A tryptophan on one strand of this target, with two phenylalanines nearby, gives the binding site its aromatic centre. Charged and polar residues surround that centre, and a loop rich in prolines and aspartates lies to one side. The target is a DUF3168 domain-containing protein from Pseudomonadota, and the binder is a helical miniprotein of 64 residues.

Target sequence: MTLESKLKALLGPLVGGRAYPDVTPDKPEFPLIVYQGAGGQERWYVEGKRREKRHQRLQVFVWATTRAHASSIADQIGTALCESDFPAVEPYGSPTSLYEEAIKKYGTRQDFGIWHLP

Starting binder sequence: SDKEVAVIFLTTQRSMVEENPDFTADEFMKVSEQFLKNTNLSPSVKKMLKREMGKILKKLEARQ

Here is the predicted structure of the unmutated complex.
């Protein structure tokens, strides 16, 4: 199972299946989650076995029609990822609140370090 | 709306650039090309998007 497929399986239930890698579909419905990885980080070994585990930095956004709903989903994301069967998950700080005036949507952003088995 | 799609995309990329020093111009161009290929945007939204993407790319190239 790919990292993206596993993330969709973990996050989708929180938002009625509206969890997307990188970009939303046309005419998005809310609430939704967008998650995107950044490459270029040096990979960390677990138990000295480089090929079995990989590290991915992940940026996770929530967009919702109310502040309360966005915050609730953000808390559930942290729980879902940290309680998952990924070898290790590191939240980088607390969720940061966002508001996009141009579209009148409330959001959150939180980054995670995810160790996963390819 | 197509404006919502474009604004969410730009916010996501700007945050990636601002918070992740290892995010590269190549990674940005890859996700941006897929976005433009797969997203049906009006001409005015597409023009704004391409202008803002150019600014992001310039910033990424300057820091490499």
């Amino acid at each position: 199972m790919t990292l993206e497929s596993k993330l969709k399986a973990l996050l989708g239930p929180l938002v009625g299946g509206r969890a997307y890698p990188d970009v939303t579909p046309d005419k998005p419905e809310f609430p939704l989650i967008v998650y995107q990885g950044a490459g270029g980080q040096e990979r960390w070994y677990v138990e000295g076995k480089r090929r079995e585990k990989r590290h991915q930095r992940l940026q996770v956004f929530v967009w919702a029609t109310t502040r309360a709903h966005a915050s609730s989903i953000a808390d559930q994301i942290g729980t879902a990822l940290c309680e998952s069967d990924f070898p290790a998950v590191e939240p980088y700080g607390s969720p940061t609140s966002l508001y996009e005036e141009a579209i009148k949507k409330y959001g959150t952003r939180q980054d995670f370090g995810i160790w996963h088995l390819p | 709306s197509d404006k919502e799609v474009a604004v969410i995309f730009l916010t996501t990329q700007r945050s990636m650039v601002e918070e992740n020093p290892d995010f590269t111009a190549d990674e940005f161009m890859k996700v941006s090309e897929q976005f433009l290929k797969n997203t049906n945007l009006s001409p005015s939204v597409k023009k704004m998007l391409k202008r803002e993407m150019g600014k992001i790319l310039k910033k990424l190239e300057a820091r490499q």

The structures and the binding outcomes described here all come from computation; none has been measured at the bench. Whether any of these designs really binds is unknown.

The tryptophan is target W63, and the phenylalanines are target F30 and F61. In the starting model, helix 1 of the binder covers this centre. Binder I8 and T11 sit against W63, while binder E4 pairs its negative charge with target K105. Further along the helix, binder T12, S15 and M16 follow the target strand that carries Q59 and R57. Helix 2 lies over the loop containing target D22 and V23, with binder V31 and F35 facing it. Some numbers occur in both chains, D22 among them, so each residue is assigned to its chain. Each step below is compared with the template, meaning the best design so far.

## Step 1: F23Y + E27Q

Binder F23, in the loop after helix 1, becomes tyrosine, and binder E27, on helix 2, becomes glutamine. The pair is predicted to bind about as well as the template, which stays unchanged. F23 rests on target A38; Y23 gives up that contact and hydrogen-bonds to target Q36. E27 uses its side chain to bond to the backbone of target G39, whereas Q27 only grazes that glycine. The new polar contact at 23 may offset the weaker one at 27.

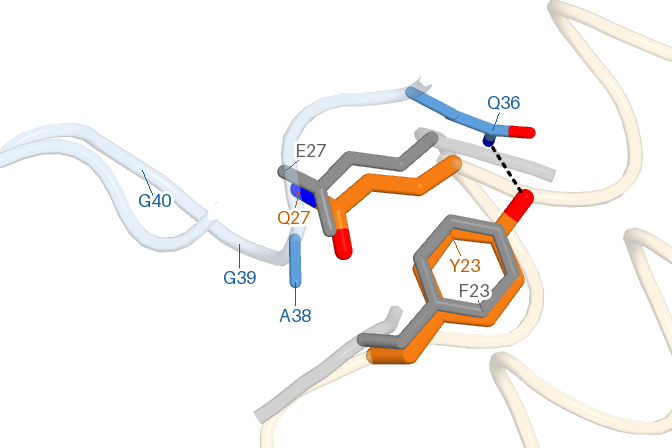
F23Y and E27Q on the binder near target Q36, A38, G39 and G40, with old side chains in gray, new ones in orange and target residues in blue. In every panel, a dashed line is a polar contact in that particular model; the description keeps to bonds found in a majority of the models.

## Step 2: S15L + N38H

On helix 1, binder S15 becomes leucine; near the end of helix 2, binder N38 becomes histidine. No clear difference from the template is predicted, and neither change is kept. S15 hydrogen-bonds to target Q59 and R109 and touches F61. L15 loses both hydrogen bonds but keeps its packing on F61 and R109 and adds target L98. H38 makes only a slight contact with target D26, where N38 has no steady partner. Binder V7 also loses target A102. A plausible reading is that leucine's extra apolar contact makes up for serine's lost polar ones.

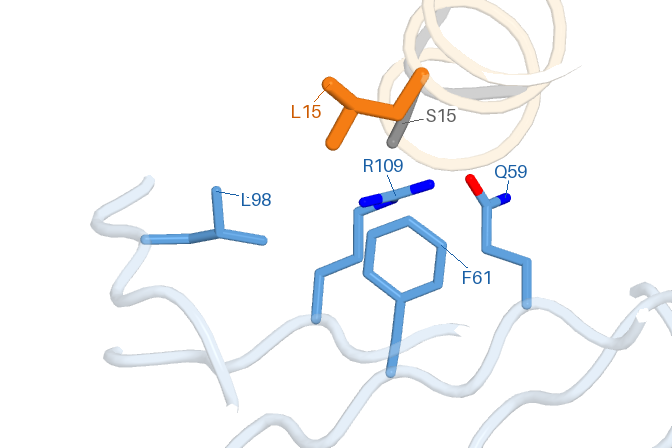
S15L on the binder, beside target Q59, F61, L98 and R109.

## Step 3: F35Y + T39K

Binder F35, on helix 2, becomes tyrosine, and binder T39, in the following loop, becomes lysine. Predicted binding is level with the template, so the template stands. Y35 keeps the packing of F35 on target V23. T39 hardly meets target D26, but K39 forms a salt bridge with it, bonds to the backbone of target T24 and leans on V23. These added contacts bring no predicted gain, and the contacts alone do not say why.

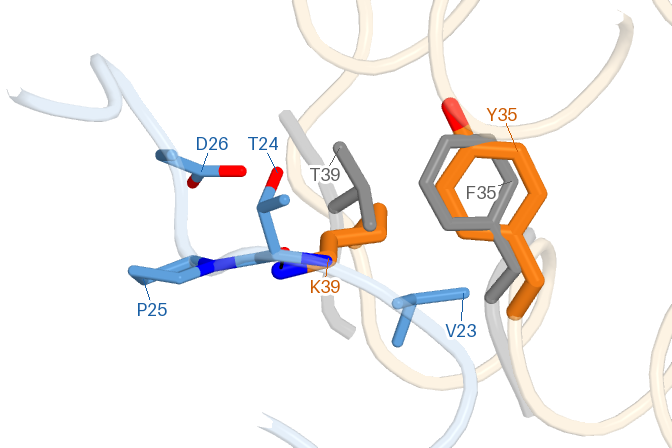
T39K and F35Y on the binder, facing target V23, T24, P25 and D26.

## Step 4: K3L + Q34K

Near the start of helix 1, binder K3 becomes leucine; on helix 2, binder Q34 becomes lysine. Together they are predicted to bind better than the template, and both enter it. K3 only brushes target A102 and I103, while L3 packs firmly on I103. Q34 has no steady partner, while K34 forms a salt bridge with target D22. Binder V7 loses its contact with A102. Each new side chain seems to match its surroundings, apolar against isoleucine and positive against aspartate, but the step cannot divide the gain between them.

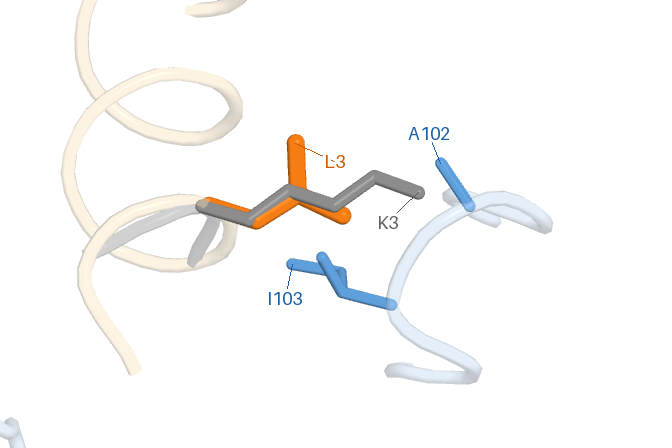
K3L on the binder, next to target A102 and I103.

## Step 5: E4D + V31T

Binder E4, on helix 1, becomes aspartate, and binder V31, on helix 2, becomes threonine. This version is predicted to bind worse, and the template keeps E4 and V31. E4 packs on target F30 and I103 and forms a salt bridge with K105. D4 keeps the packing but loses the salt bridge, perhaps because aspartate carries the same charge on a shorter side chain. V31 packs on target D22, while T31 touches D22 and Q36 only lightly. Either change could contribute to the loss.

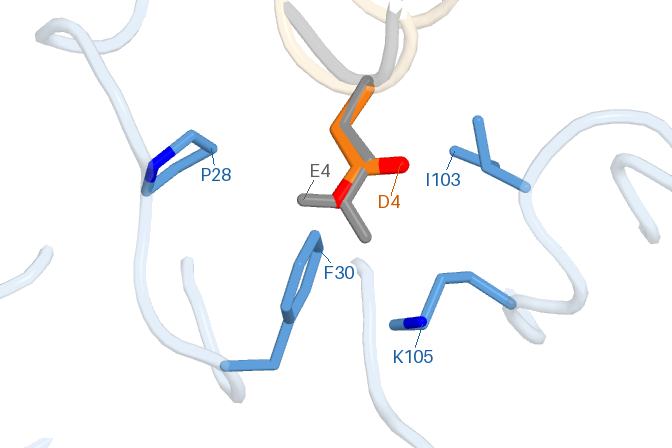
E4D on the binder, with target P28, F30, I103 and K105.

## Step 6: T11V + K46L

Binder T11, in the middle of helix 1, becomes valine, and binder K46, on helix 3, becomes leucine. The result is predicted to be no better and no worse than the template, which is retained. T11 packs on target F61 and W63 and hydrogen-bonds to E100. V11 keeps both aromatic contacts and packs on E100, but without the hydrogen bond. Residue 46 has no steady target contact in either form. Nearby, binder E19 gains a salt bridge with target R109, and binder N20 exchanges its hydrogen bond to R57 for one to the backbone of A38. Valine's apolar fit against the aromatics may balance the loss of threonine's hydrogen bond.

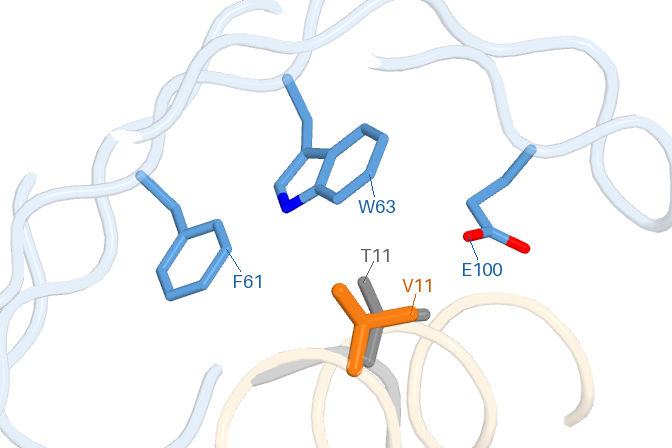
T11V on the binder, against target F61, W63 and E100.

## Step 7: E4R + E27I

Binder E4 becomes arginine, and binder E27 becomes isoleucine. Predicted binding is far worse, and both changes are dropped. In the template, E4 packs on target F30 and I103 and pairs with K105, while E27 lightly touches A38 and G39. The model of the changed binder does not settle on a reliable placement, so its new contacts cannot be read. Arginine would set a positive charge near K105, a likely source of repulsion, although the isoleucine is not tested separately.

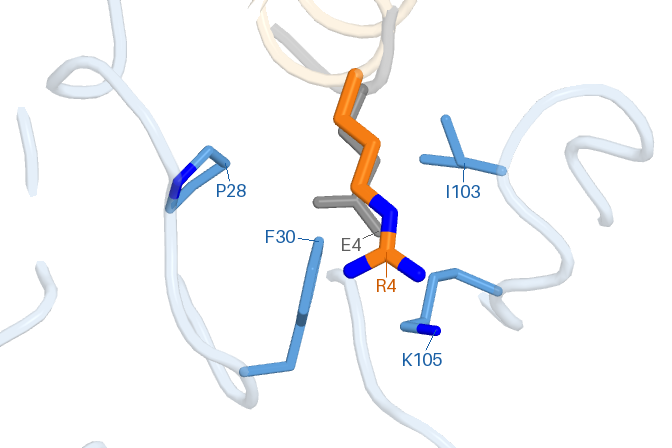
E4R on the binder, near target P28, F30, I103 and K105.

## Step 8: D22E + F35L

Binder D22, in the loop after helix 1, becomes glutamate, and binder F35, on helix 2, becomes leucine. The pair is predicted to bind far better than the template, and both changes are carried forward. The direct contacts shift little. D22 lightly touches target G39, and E22 lightly touches G39 and Q41. L35 still packs on target V23, as F35 does. Elsewhere, binder K34 gains a hydrogen bond to the backbone of target P21, and binder T39 packs on D26. These modest differences do not account for so large a predicted gain, and the step does not show which change matters more.

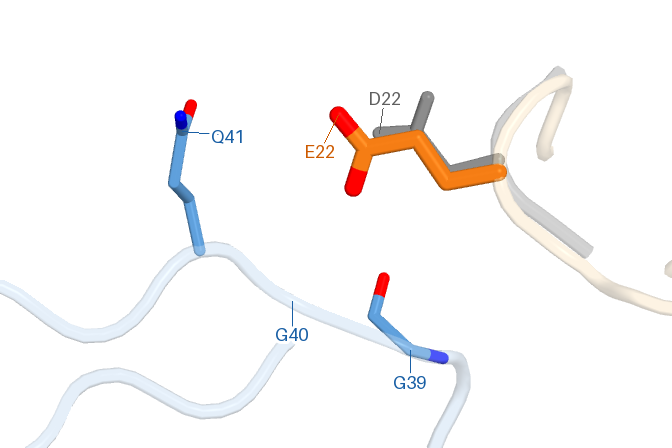
D22E on the binder, close to target G39, G40 and Q41.

## Step 9: T12A + N20A

Binder T12, on helix 1, and binder N20, in the loop after it, both become alanine. The new version is predicted to bind better, and both alanines join the template. A12 keeps the packing of T12 on target F61 and the hydrogen bond from its own backbone to Q59. N20 packs on target A38 and R57 and hydrogen-bonds to R57; A20 keeps only the packing on R57. Around them, binder M16 reaches target G37, the backbone of binder E19 bonds to R57, and binder E22 packs on A38, while T39 loses D26. The smaller side chains may allow a closer fit here, though their separate effects are unknown.

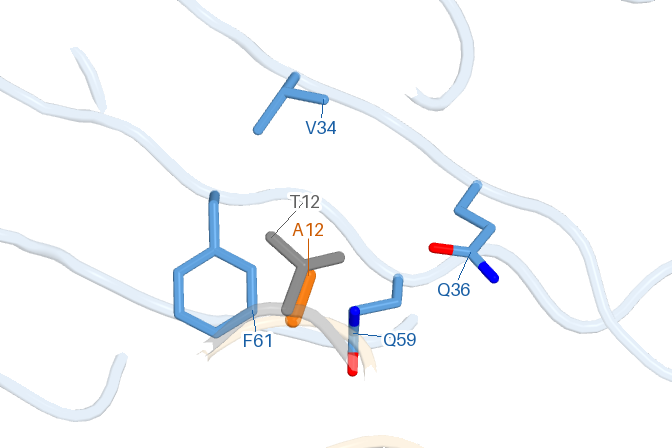
T12A on the binder, beside target V34, Q36, Q59 and F61.

## Step 10: V5A + F9D

Binder V5 becomes alanine and binder F9 becomes aspartate, both on helix 1. This combination is predicted to bind far worse, and the template does not change. V5 packs on target P28, and F9 packs on V23. With the changes in place, the model gives no dependable arrangement from which to read contacts. An aspartate at 9 puts a charge where the template has an apolar contact, which may be costly, but the smaller residue at 5 could also contribute.

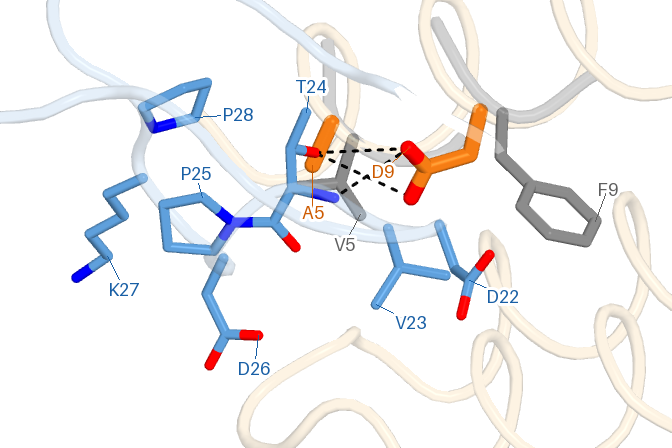
V5A and F9D on the binder, along target D22, V23, T24, P25, D26, K27 and P28.

## Step 11: F9Y + E22R

Binder F9 becomes tyrosine, and binder E22 becomes arginine. The prediction places this version level with the template, and neither change is adopted. Y9 makes only a light contact with target V23, where F9 packs. E22 packs on target A38, G39 and R57 and forms a salt bridge with R57. R22 loses those contacts but forms a salt bridge with target E42 and bonds to the backbone of G40. Binder E27 also packs on G39, and binder V31 on Q36. The reversed charge at 22 appears to be tolerated because it finds an acidic partner.

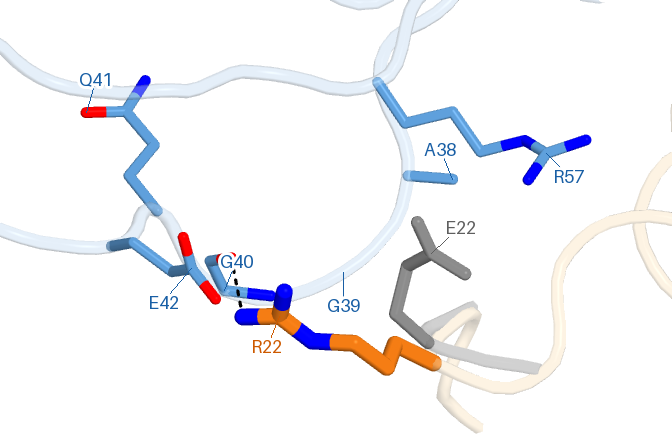
E22R on the binder, among target A38, G39, G40, Q41, E42 and R57.

## Step 12: F9L + A12P

Binder F9 becomes leucine, and binder A12 becomes proline, both within helix 1. Predicted binding falls far below the template, which keeps F9 and A12. F9 packs on target V23. A12 packs on F61, and its backbone hydrogen-bonds to Q59. No trustworthy placement emerges for the changed binder, so the fate of these contacts is unknown. Proline lacks the backbone hydrogen that other residues carry and tends to disturb helices, making it a likely contributor, though leucine's share is not isolated.

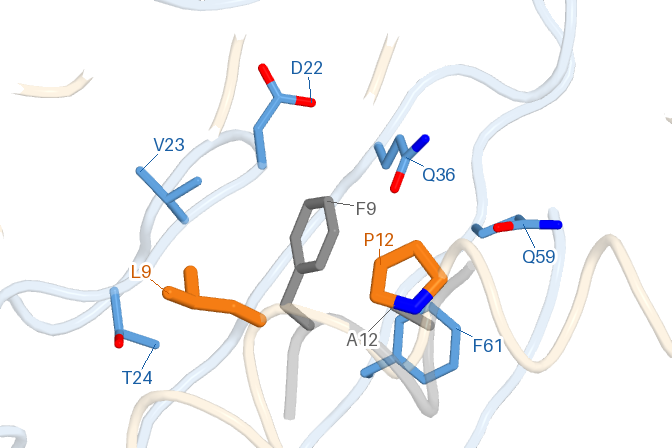
A12P and F9L on the binder, with target D22, V23, T24, Q36, Q59 and F61.

## Step 13: F9H + E22D

Binder F9 becomes histidine, and binder E22 becomes aspartate. Predicted binding stays about equal to the template's, and the template is kept. H9 touches target V23 only lightly. D22 loses E22's packing on A38 and R57 and its salt bridge with R57, leaving a slight contact with G39. Binder V31 gains target Q36, and T39 packs on D26. Those gains may offset the losses.

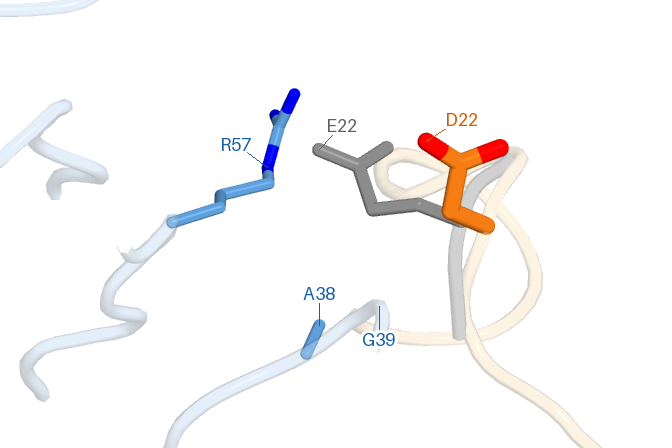
E22D on the binder, near target A38, G39 and R57.

## Step 14: I8Y + S15W

Two positions on helix 1 take large aromatic residues: binder I8 becomes tyrosine, and binder S15 becomes tryptophan. The pair is predicted to bind worse, and the template remains as it is. Y8 keeps I8's packing on target T24, F30 and W63 and adds I103 and K105. W15 still packs on F61 and R109 and reaches T96, but loses S15's hydrogen bonds to Q59 and R109. Meanwhile, binder L3 loses I103, and binder E4 and V5 both lose P28. The added bulk may push neighbouring residues out of place.

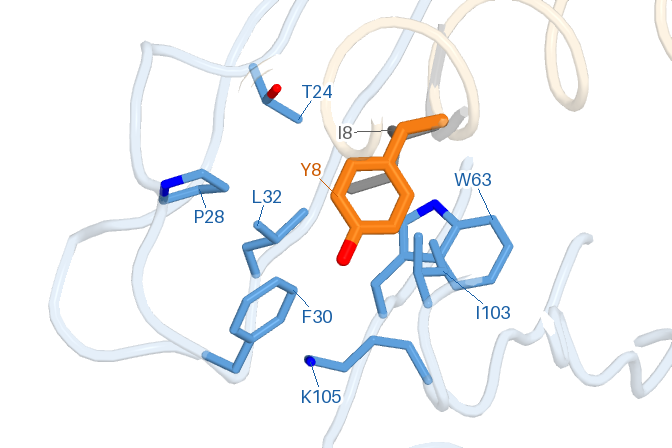
I8Y on the binder, surrounded by target T24, P28, F30, L32, W63, I103 and K105.

## Step 15: E27Q + K34R

On helix 2, binder E27 becomes glutamine, and binder K34 becomes arginine. The outcome is predicted to match the template, so E27 and K34 stay. Q27 keeps both the packing on target A38 and the side-chain hydrogen bond to the backbone of G39. R34 retains the salt bridge with target D22 and the packing on D22 and V23. It adds a salt bridge with target E4 but loses K34's bond to the backbone of P21. The backbone of binder E22 also bonds to that of G39. Keeping the positive charge at 34 probably preserves most of its role.

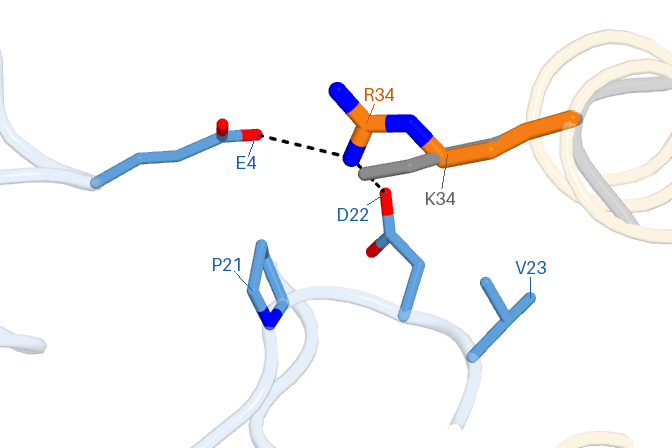
K34R on the binder, facing target E4, P21, D22 and V23.

## Step 16: A20S + L35A

Binder A20, in the loop, becomes serine, and binder L35, on helix 2, becomes alanine. This version is predicted to bind far worse, and both changes are set aside. A20 packs on target R57, while S20 makes only faint contacts with A38, R57 and D111. L35 packs on V23, while A35 sits against D22 instead. Binder M16 also loses G37, and binder E22 loses its packing on A38 and R57. Alanine may be too small to hold the V23 contact, but the serine may add to the loss.

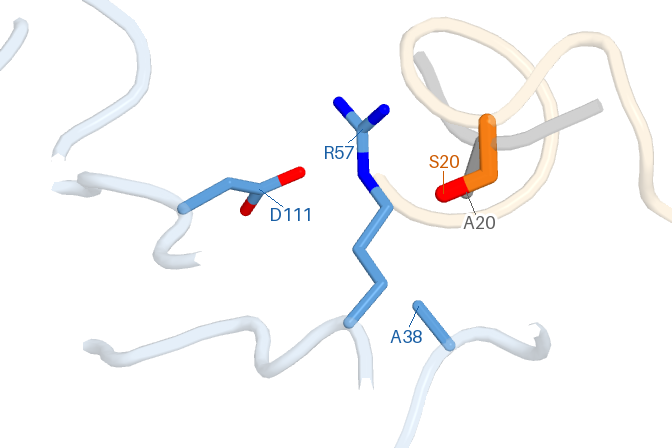
A20S on the binder, by target A38, R57 and D111.

## Step 17: E4Q + E19P

Binder E4 becomes glutamine, and binder E19, towards the end of helix 1, becomes proline. Predicted binding is far worse than the template's, and neither change is kept. Q4 still packs on target P28, F30 and I103 but loses the salt bridge with K105. P19 packs on R57, losing E19's backbone hydrogen bond to that residue and its packing on R109. Binder L3 gains A102, yet the helix's polar contacts shift: the backbone of A12 bonds to Q36 instead of Q59, Q13 loses Q36, and S15 bonds to Q59 through its backbone rather than its side chain. Losing the charge at 4 and placing a proline at 19 are both plausible causes.

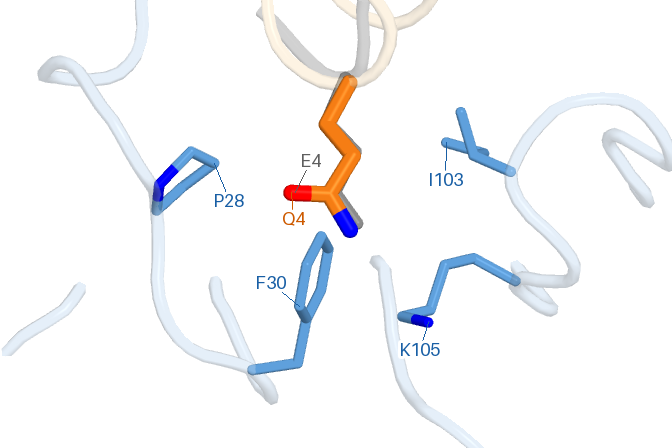
E4Q on the binder, beside target P28, F30, I103 and K105.

## The overall best design

The best design is the template after step 9. It carries K3L + T12A + N20A + D22E + Q34K + F35L and is predicted to bind far better than the starting binder.

Final binder sequence: SDLEVAVIFLTAQRSMVEEAPEFTADEFMKVSEKLLKNTNLSPSVKKMLKREMGKILKKLEARQ

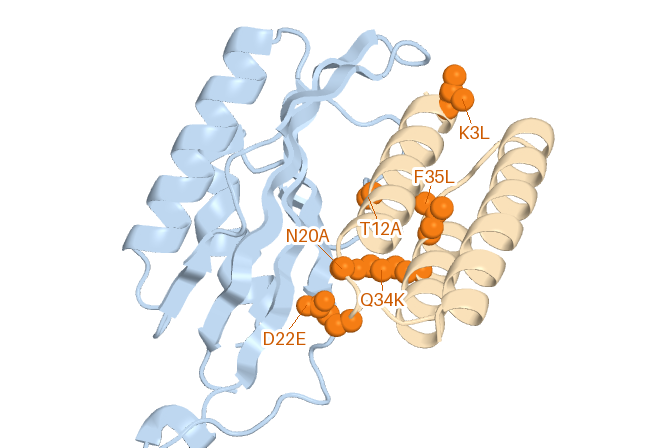
The whole complex, with the target in pale blue, the binder in pale orange and the side chains changed from the start shown as orange spheres.

## What this target wants from a binder

The predictions favor a helix 1 that sets apolar side chains against the target's aromatic centre and places a negative charge beside K105. Glutamate is the best choice tried at binder position 4. Aspartate, glutamine and arginine each appear in a version predicted to be worse, though always with a second change. Leucine at 3, packed on I103, belongs to an improving pair. Isoleucine at 8 suits the pocket around F30 and W63, and position 11 accepts threonine or valine.

Along the strand with R57 and Q59, small residues do well: alanine at 12 and 20 arrives in an improving pair. Position 15 accepts serine or leucine, while tryptophan there appears only in a weaker pair. Proline within helix 1 is best avoided, since both versions containing it are predicted to be far worse.

Over the loop with D22 and V23, the predictions favor a positive side chain at 34, lysine or arginine, and a leucine at 35. Alanine at 35 appears in a much weaker pair. Position 9 accepts phenylalanine, tyrosine or histidine; aspartate and leucine there appear only in failing pairs, so their own effects remain open. Position 22 is more forgiving than its entry in a strongly improving pair suggests, because aspartate and arginine later do about as well as glutamate. At 27, glutamine can replace glutamate. Extra polar contacts alone are a poor guide, as lysine at 39 shows.